User: What surface does this minibinder cover on its target, a DUF1697 domain-containing protein from Kordiimonadales?

Target: MTVWIALFRGINVGGNNIVPMKELRTLLEGIGFSGVQTYIQSGNAVFSSSETSAEKIRTLILKSVEEKFGFTTKIMMLQRDELEAAVSANPFPEGEADPKMLHLFFLGARPENTDLAVFDQWKKDSESIALIGDVFYLHAREGIGRSKTAERAERLLAVSATARNWRSSCKILELAQSV

Starting binder: GEDEIEELFKAGQALRKKANEKDLTSEEQKNLTIEYNGKTYSYDKVMKKLKKLVKQFDKLFKDYYKDFDEETSAEQAIETYKRKHKEEGVKVEL

Backbone model:
């Protein structure tokens, strides 16, 4: 049995792609996943399965979501150990005190270009960035809402990126450890 | 205006948060209401307006603000709109 984390992108944003978490949990249980839990309306799901292929799980979930809710979305799949490693590797421990200002961007693939100097023209002096493994860390002391670094991260890294703040990342890991 | 857009997103966030706390289904949440800034907002009406807004945002901003969780995505959408409106004259209709 593998403990999986599914991070949904773009659900419950504004009036689009509405998925109540109760209905999402029922959908995931209907696929056959065990220990299904969700955290907040952003679509952070934790569950166990004997399936070891992230792509097969993603395909099953996306098909079921489209059948039930009539839209398509994107999902970042992580294993529990991957999230645990990402949280443990946090290079900005000072950001843990204000966890909405610290974000982890989970990357869909290893970036080909790892030279973070590409961010120099957009990054503020108040922001700190690091790339460790397949996780891009952003500590934005003035908040992420006005961060040009956050806005451009996916394009500059040239890989898919799904971001969660430190509070959410830790809560999702806590749920995954309880499965 | 910018104030109306921000208020609509924030009211929508509060409604969805309350619906999630009550563990409501799609049908149960349609009549949910909240008070925000002295006004009463209903779930169904707010989500209809936000759906129209997000469609305009998708045309203008190509969905990049949706790389984040729902809370952050709403914040990014509002700030991106404010910036683009100020710099380029971008407008949306409510």
């Amino acid at each position: 049995m593998t403990v999986w984390i599914a991070l949904f992108r773009g659900i419950n944003v504004g009036g689009n792609n509405i998925v109540p978490m109760k209905e999402l949990r029922t959908l995931l249980e209907g696929i056959g996943f065990s220990g299904v839990q969700t955290y907040i309306q952003s679509g952070n799901a934790v569950f166990s399965s004997s399936e070891t292929s992230a792509e097969k799980i993603r395909t099953l979930i996306l098909k079921s979501v489209e059948e039930k809710f009539g839209f398509t979305t994107k999902i970042m799949m992580l294993q529990r150990d991957e999230l645990e490693a990402a949280v443990s590797a946090n290079p900005f421990p000072e950001g843990e005190a204000d966890p909405k200002m610290l974000h982890l961007f989970f990357l869909g693939a290893r970036p080909e270009n790892t030279d973070l100097a590409v961010f120099d023209q957009w990054k503020k002096d108040s922001e700190s960035i690091a790339l460790i493994g397949d996780v891009f860390y952003l500590h934005a002391r003035e908040g992420i809402g006005r961060s040009k670094t956050a806005e451009r991260a996916e394009r500059l890294l040239a890989v898919s990126a799904t971001a969660r703040n430190w509070r959410s990342s830790c809560k999702i890991l806590e749920l995954a450890q309880s499965v | 205006g910018e104030d109306e857009i921000e208020e609509l997103f924030k009211a929508g966030q509060a409604l969805r948060k309350k619906a999630n706390e009550k563990d409501l289904t799609s049908e149960e949440q349609k009549n949910l209401t909240i008070e925000y800034n002295g006004k009463t907002y209903s779930y169904d009406k707010v989500m209809k307006k936000l759906k129209k807004l997000v469609k305009q945002f998708d045309k203008l901003f190509k969905d990049y603000y949706k790389d984040f969780d729902e809370e952050t995505s709403a914040e990014q959408a509002i700030e991106t709109y404010k910036r683009k409106h100020k710099e380029e004259g971008v407008k949306v209709e409510l």

Model: It covers the target's glycine-rich loop from Gly10 to Asn16, the helix carrying Lys22, and a patch around Phe105, Ile144 and Ala163. None of these binders has been made or assayed, so structures and outcomes alike are computed.

User: What does the binder swap L50H do?

Model: Predicted affinity falls sharply. Leu50, in the binder's third helix, rests against target Gly14, whereas the mutant cannot be placed reliably. A polar ring may fit poorly against that bare backbone.

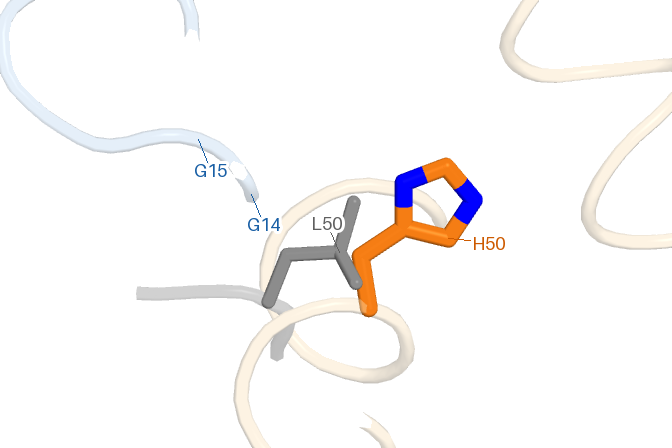
L50H beside target Gly14 and Gly15, with the old side chain gray, the new one orange and target residues blue. The close-ups each come from a single predicted structure, whose polar contacts are dashed; the text counts only contacts that most of the models share.

User: And T25D?

Model: The modelled interface improves, and this mutant becomes the parent sequence. The binder's loop residue Thr25 lies against target Lys22, while Asp25 only grazes target Pro20 and Glu23. These contacts do not explain the gain.

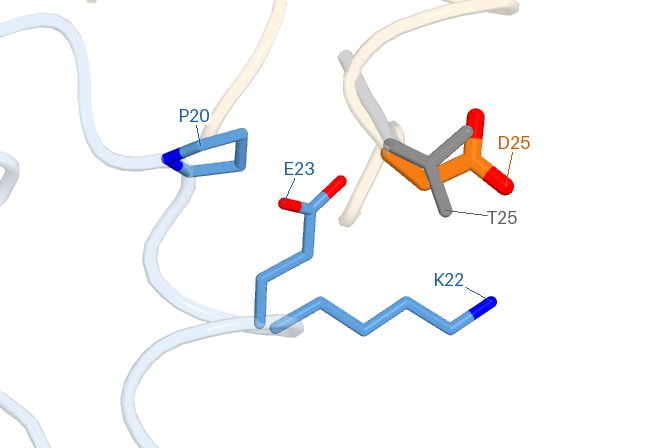
T25D near target Pro20, Lys22 and Glu23.

User: What about E79K, in the fourth helix?

Model: Predicted affinity holds about level, and the swap is not kept. Both side chains contact target Gly145 and Arg146. Lysine loses the salt bridge to that arginine, suggesting the pairing is dispensable.

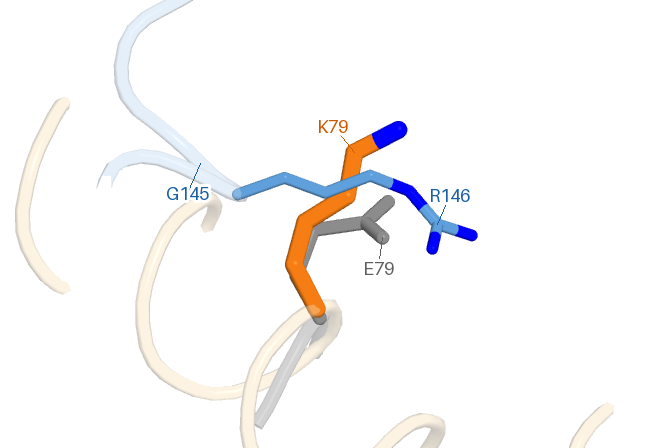
E79K with target Gly145 and Arg146.

User: How does Y64E fare?

Model: The modelled interface improves greatly, so the swap joins the parent sequence. Binder Tyr64 has no stable partner beforehand, and Glu64 sits near target Glu151, a like charge. The benefit may come from the binder's loop resettling: its Asp67 gains a backbone hydrogen bond to target Gly10 and escapes the like charge of target Glu154.

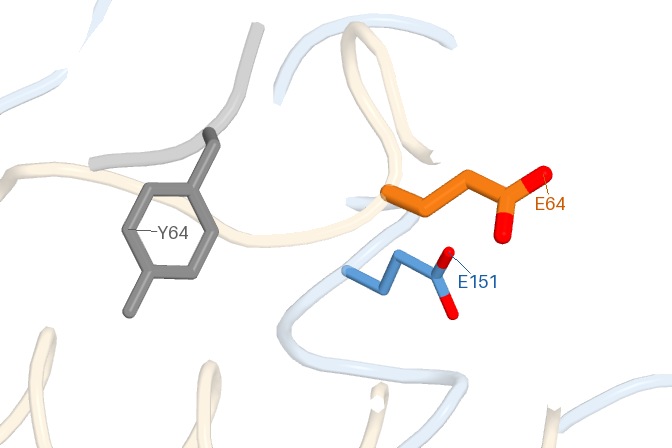
Y64E near target Glu151, with the old binder laid onto the new pose.

User: What happens with M47G?

Model: Predicted affinity falls steeply. Met47, in the binder's third helix, nestles against target Gly15 and Ile18. Glycine hardly reaches that loop, and binder Lys51 loses its contact there too, so lost packing is the likely cause.

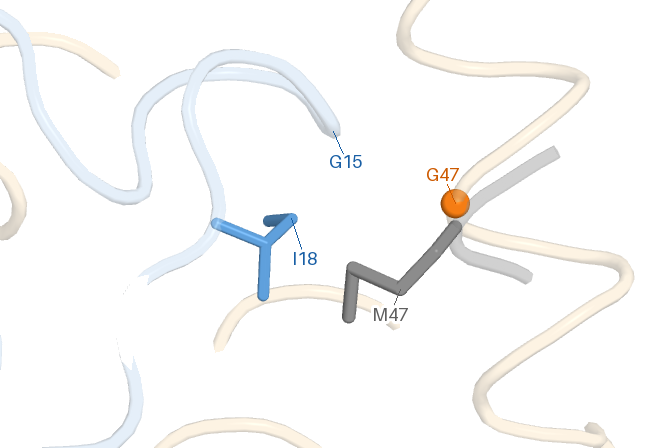
M47G beside target Gly15 and Ile18.

User: And N20I, in the first helix?

Model: The modelled interface deteriorates badly. Binder Asn20 only brushes target Met21, Ile40 and Gln41, while isoleucine presses against them. Added contact alone does not explain the loss, though binder Phe68 also slips off target Thr162.

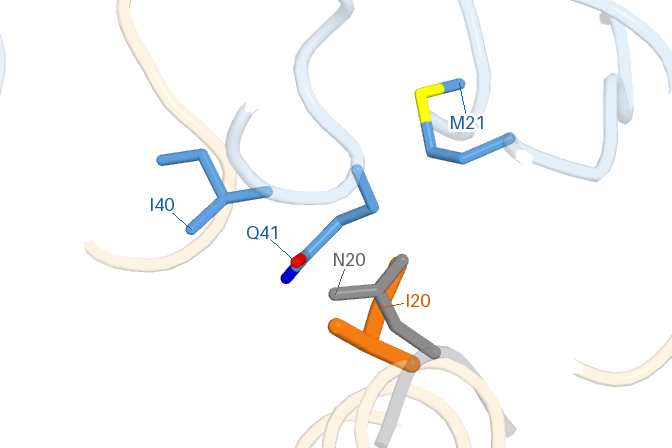
N20I with target Met21, Ile40 and Gln41.

User: What do D67K and S73F do together?

Model: Predicted affinity rises, and both enter the parent sequence. Binder Lys67 gives up aspartate's salt bridge to target Arg9, keeps the backbone bond to target Gly10 and reaches target Val13. Binder Phe73 meets that valine as serine does, perhaps giving it better nonpolar cover. Neither swap can be credited alone.

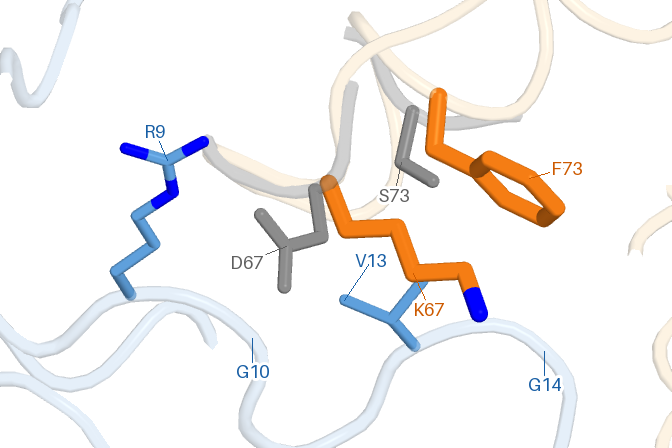
D67K and S73F around target Arg9, Gly10, Val13 and Gly14.

User: How about F68Y?

Model: The modelled interface deteriorates. The binder's loop residue Phe68 sits among target Arg9, Phe105, Ala161, Thr162 and Ala163, and tyrosine retains only Ala163. Its hydroxyl probably suits this largely nonpolar site poorly.

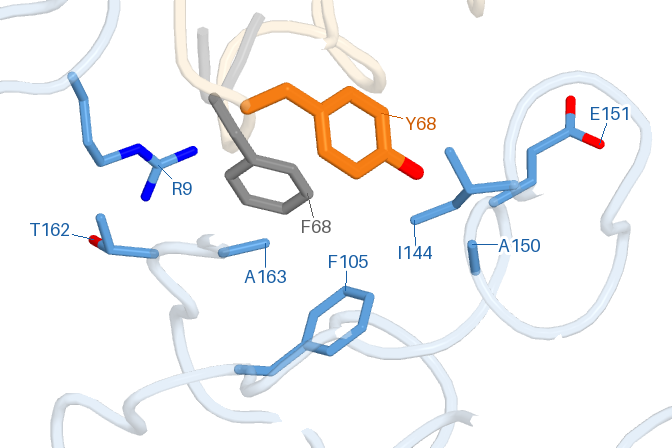
F68Y among target residues including Arg9, Phe105 and Ala163.

User: What does L24D do?

Model: There is a large fall in predicted affinity. Binder Leu24 skims target Pro20 and Lys22, while aspartate finds no lasting partner. Such light contacts leave the size of the loss unexplained.

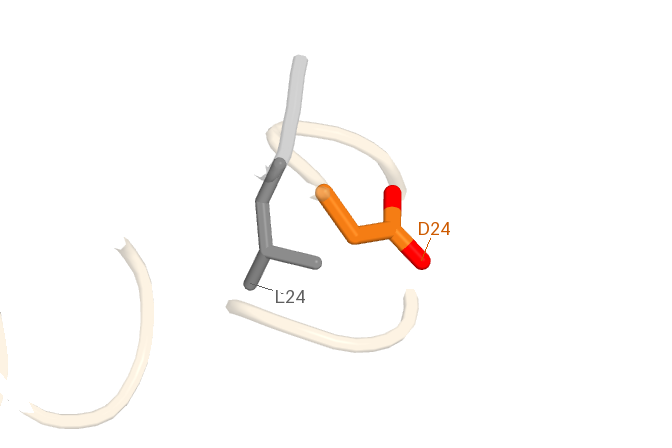
L24D, with no target residue close enough to draw.

User: And L24T, at the same loop position?

Model: The modelled interface is about as good as before, and the parent sequence stays. Threonine keeps leucine's light touch on target Pro20 and Lys22. Aspartate's trouble may therefore be its charge more than its size.

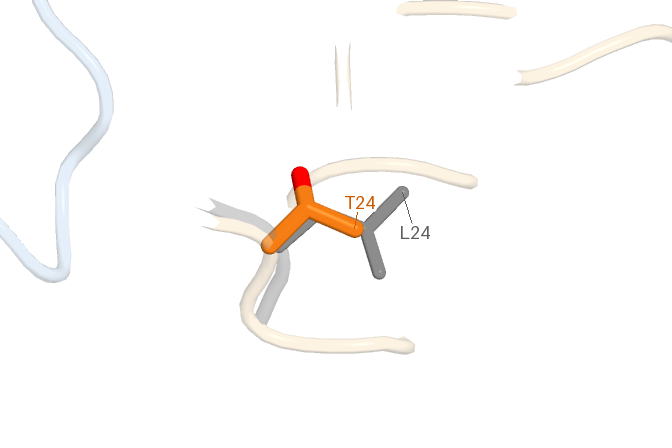
L24T, with no target residue within drawing range.

User: What comes of T72D with Q76V?

Model: Predicted affinity barely moves, and neither is kept. In the binder's fourth helix, Asp72 retains threonine's contact with target Ile144 and adds a hydrogen bond to target His103. Binder Val76 loosens glutamine's contact with target Gly145, so the effects may cancel.

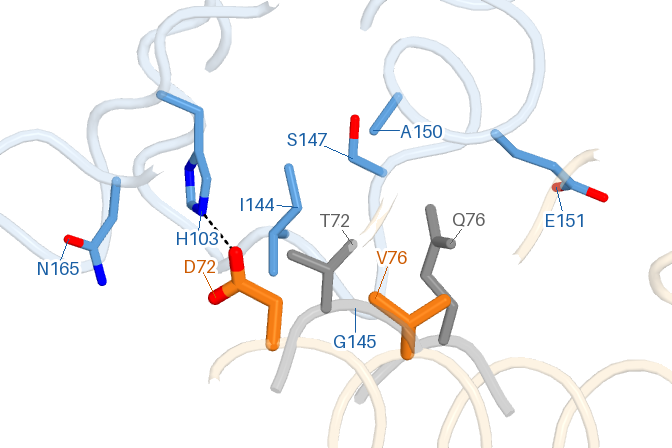
T72D and Q76V near target residues including His103, Ile144 and Gly145.

User: And Q76N by itself?

Model: Predicted affinity falls. Asparagine stays against target Gly145 and adds a hydrogen bond to its backbone, but binder Lys67 loses its bond to target Gly10. The shorter side chain may pull the binder out of position.

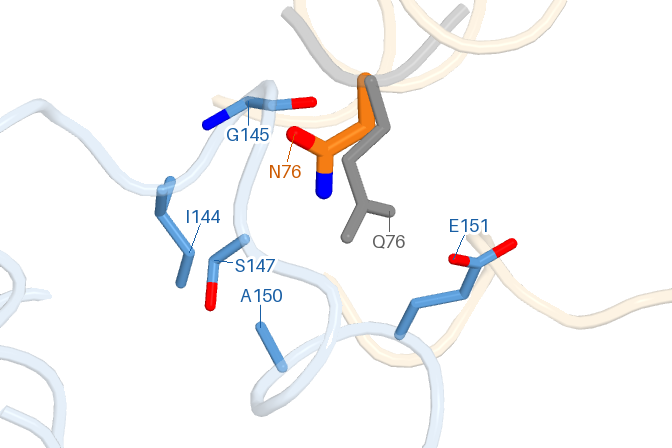
Q76N near target residues including Ile144 and Gly145.

User: How does the E71M mutant do?

Model: Its modelled interface deteriorates severely. Glu71, in the binder's fourth helix, forms a salt bridge with target Lys100 and a hydrogen bond with target Asn165. With methionine no dependable binding arrangement emerges, plausibly because those polar links are gone.

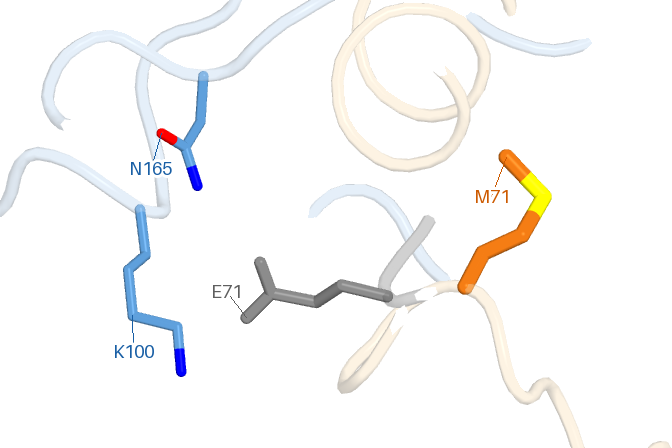
E71M laid onto the earlier design's pose, beside target Lys100 and Asn165.

User: What about V54F combined with F68Y?

Model: Predicted affinity falls a long way. Binder Val54 touches target Gly14, and phenylalanine spreads onto target Val13 and Asn16 too. Binder Tyr68 bonds to the backbone of target Ala150 but loses target Arg9, Ala161 and Thr162. F68Y is unfavorable alone, and V54F may add to the cost.

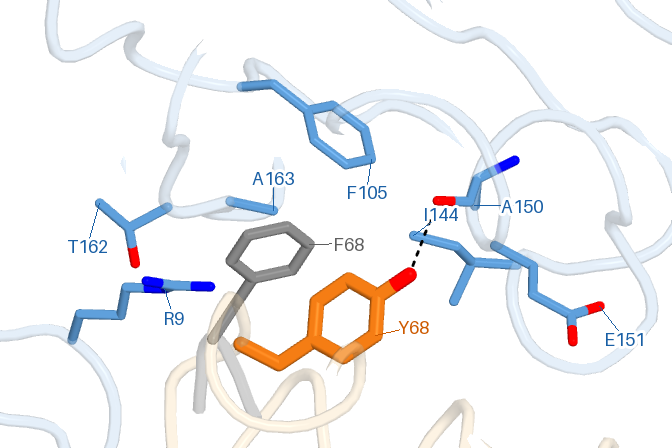
The double mutant's F68Y, near target residues including Phe105, Ala150 and Ala163.

User: And F68M?

Model: The modelled interface deteriorates greatly. Methionine gives up the ring's packing around target Phe105 and Ala163, making only a backbone hydrogen bond to target Gly10. Taken with tyrosine, this suggests the site prefers a plain aromatic ring.

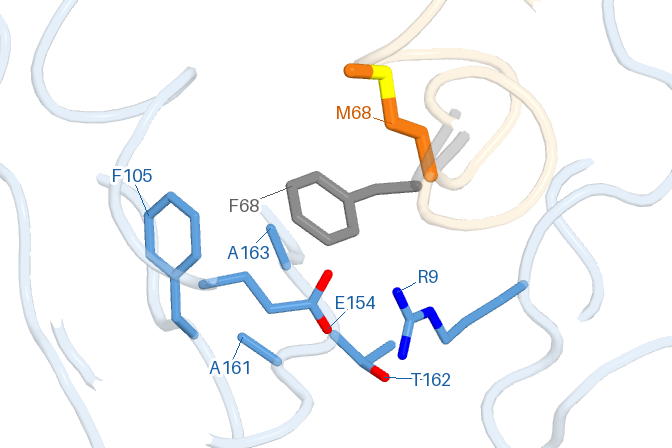
F68M among target residues including Arg9, Phe105 and Ala163.

User: What follows from D69L plus E75W?

Model: Predicted affinity falls heavily. The binder's loop residue Asp69 brushes target Val13, Ser42, Ala163 and Arg164, while leucine brushes only the valine. At binder position 75, tryptophan trades target Ile144 for Gly145. Lost charge or added bulk could be responsible, but the swaps cannot be separated.

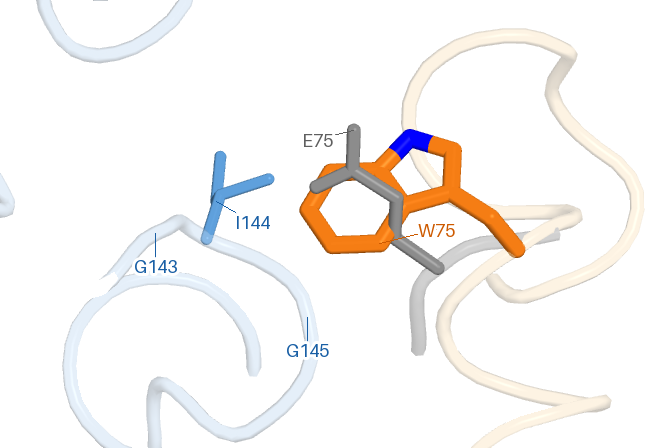
E75W beside target Gly143, Ile144 and Gly145.

User: What does R16L do?

Model: Predicted affinity is essentially unchanged, and the parent sequence stands. Arg16, in the binder's first helix, hydrogen-bonds to the backbone of target Asn12. Leucine loses that bond but lies against target Asn12 and Gln41, which may compensate.

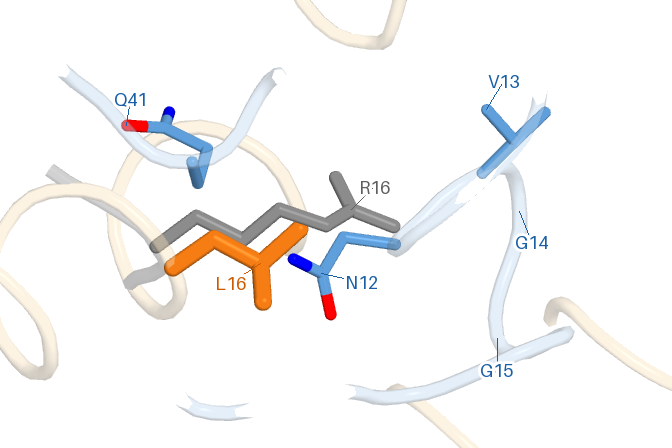
R16L with target Asn12 through Gly15, and Gln41.

User: Which design is best overall?

Model: The mutant carrying T25D, Y64E, D67K and S73F. Its interface is modelled with confidence, and its predicted affinity is far above that of the starting binder.

Final binder: GEDEIEELFKAGQALRKKANEKDLDSEEQKNLTIEYNGKTYSYDKVMKKLKKLVKQFDKLFKDEYKKFDEETFAEQAIETYKRKHKEEGVKVEL

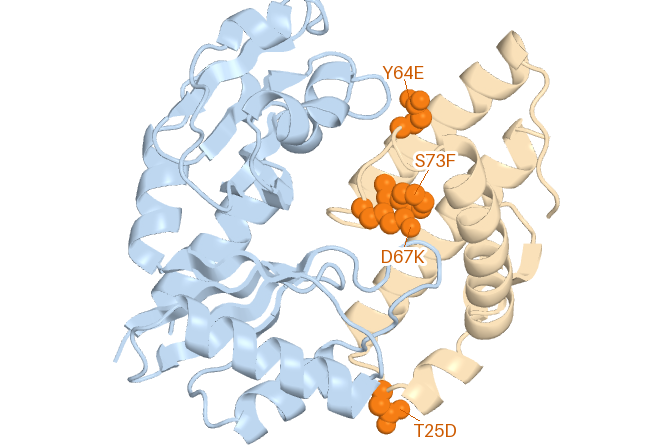
The final complex, with the target pale blue, the binder pale orange and side chains that differ from the start as orange spheres.

User: So what does this target want from a binder?

Model: The predictions favor nonpolar side chains against the target's glycine-rich loop, supplied by binder Met47 and Leu50. They also favor phenylalanine at binder position 68, beside target Phe105, and glutamate at 71, facing target Lys100 and Asn165. In the binder, Asp25, Glu64 and the pair of Lys67 and Phe73 are preferred, though the reasons are less certain. Binder positions 16 and 79 tolerate leucine and lysine, respectively.

On the binder, the predictions argue against histidine at 50, glycine at 47, tyrosine or methionine at 68, methionine at 71, aspartate at 24, and D69L combined with E75W. They also disfavor isoleucine at 20 and asparagine at 76, where extra local contact comes with losses elsewhere in the interface.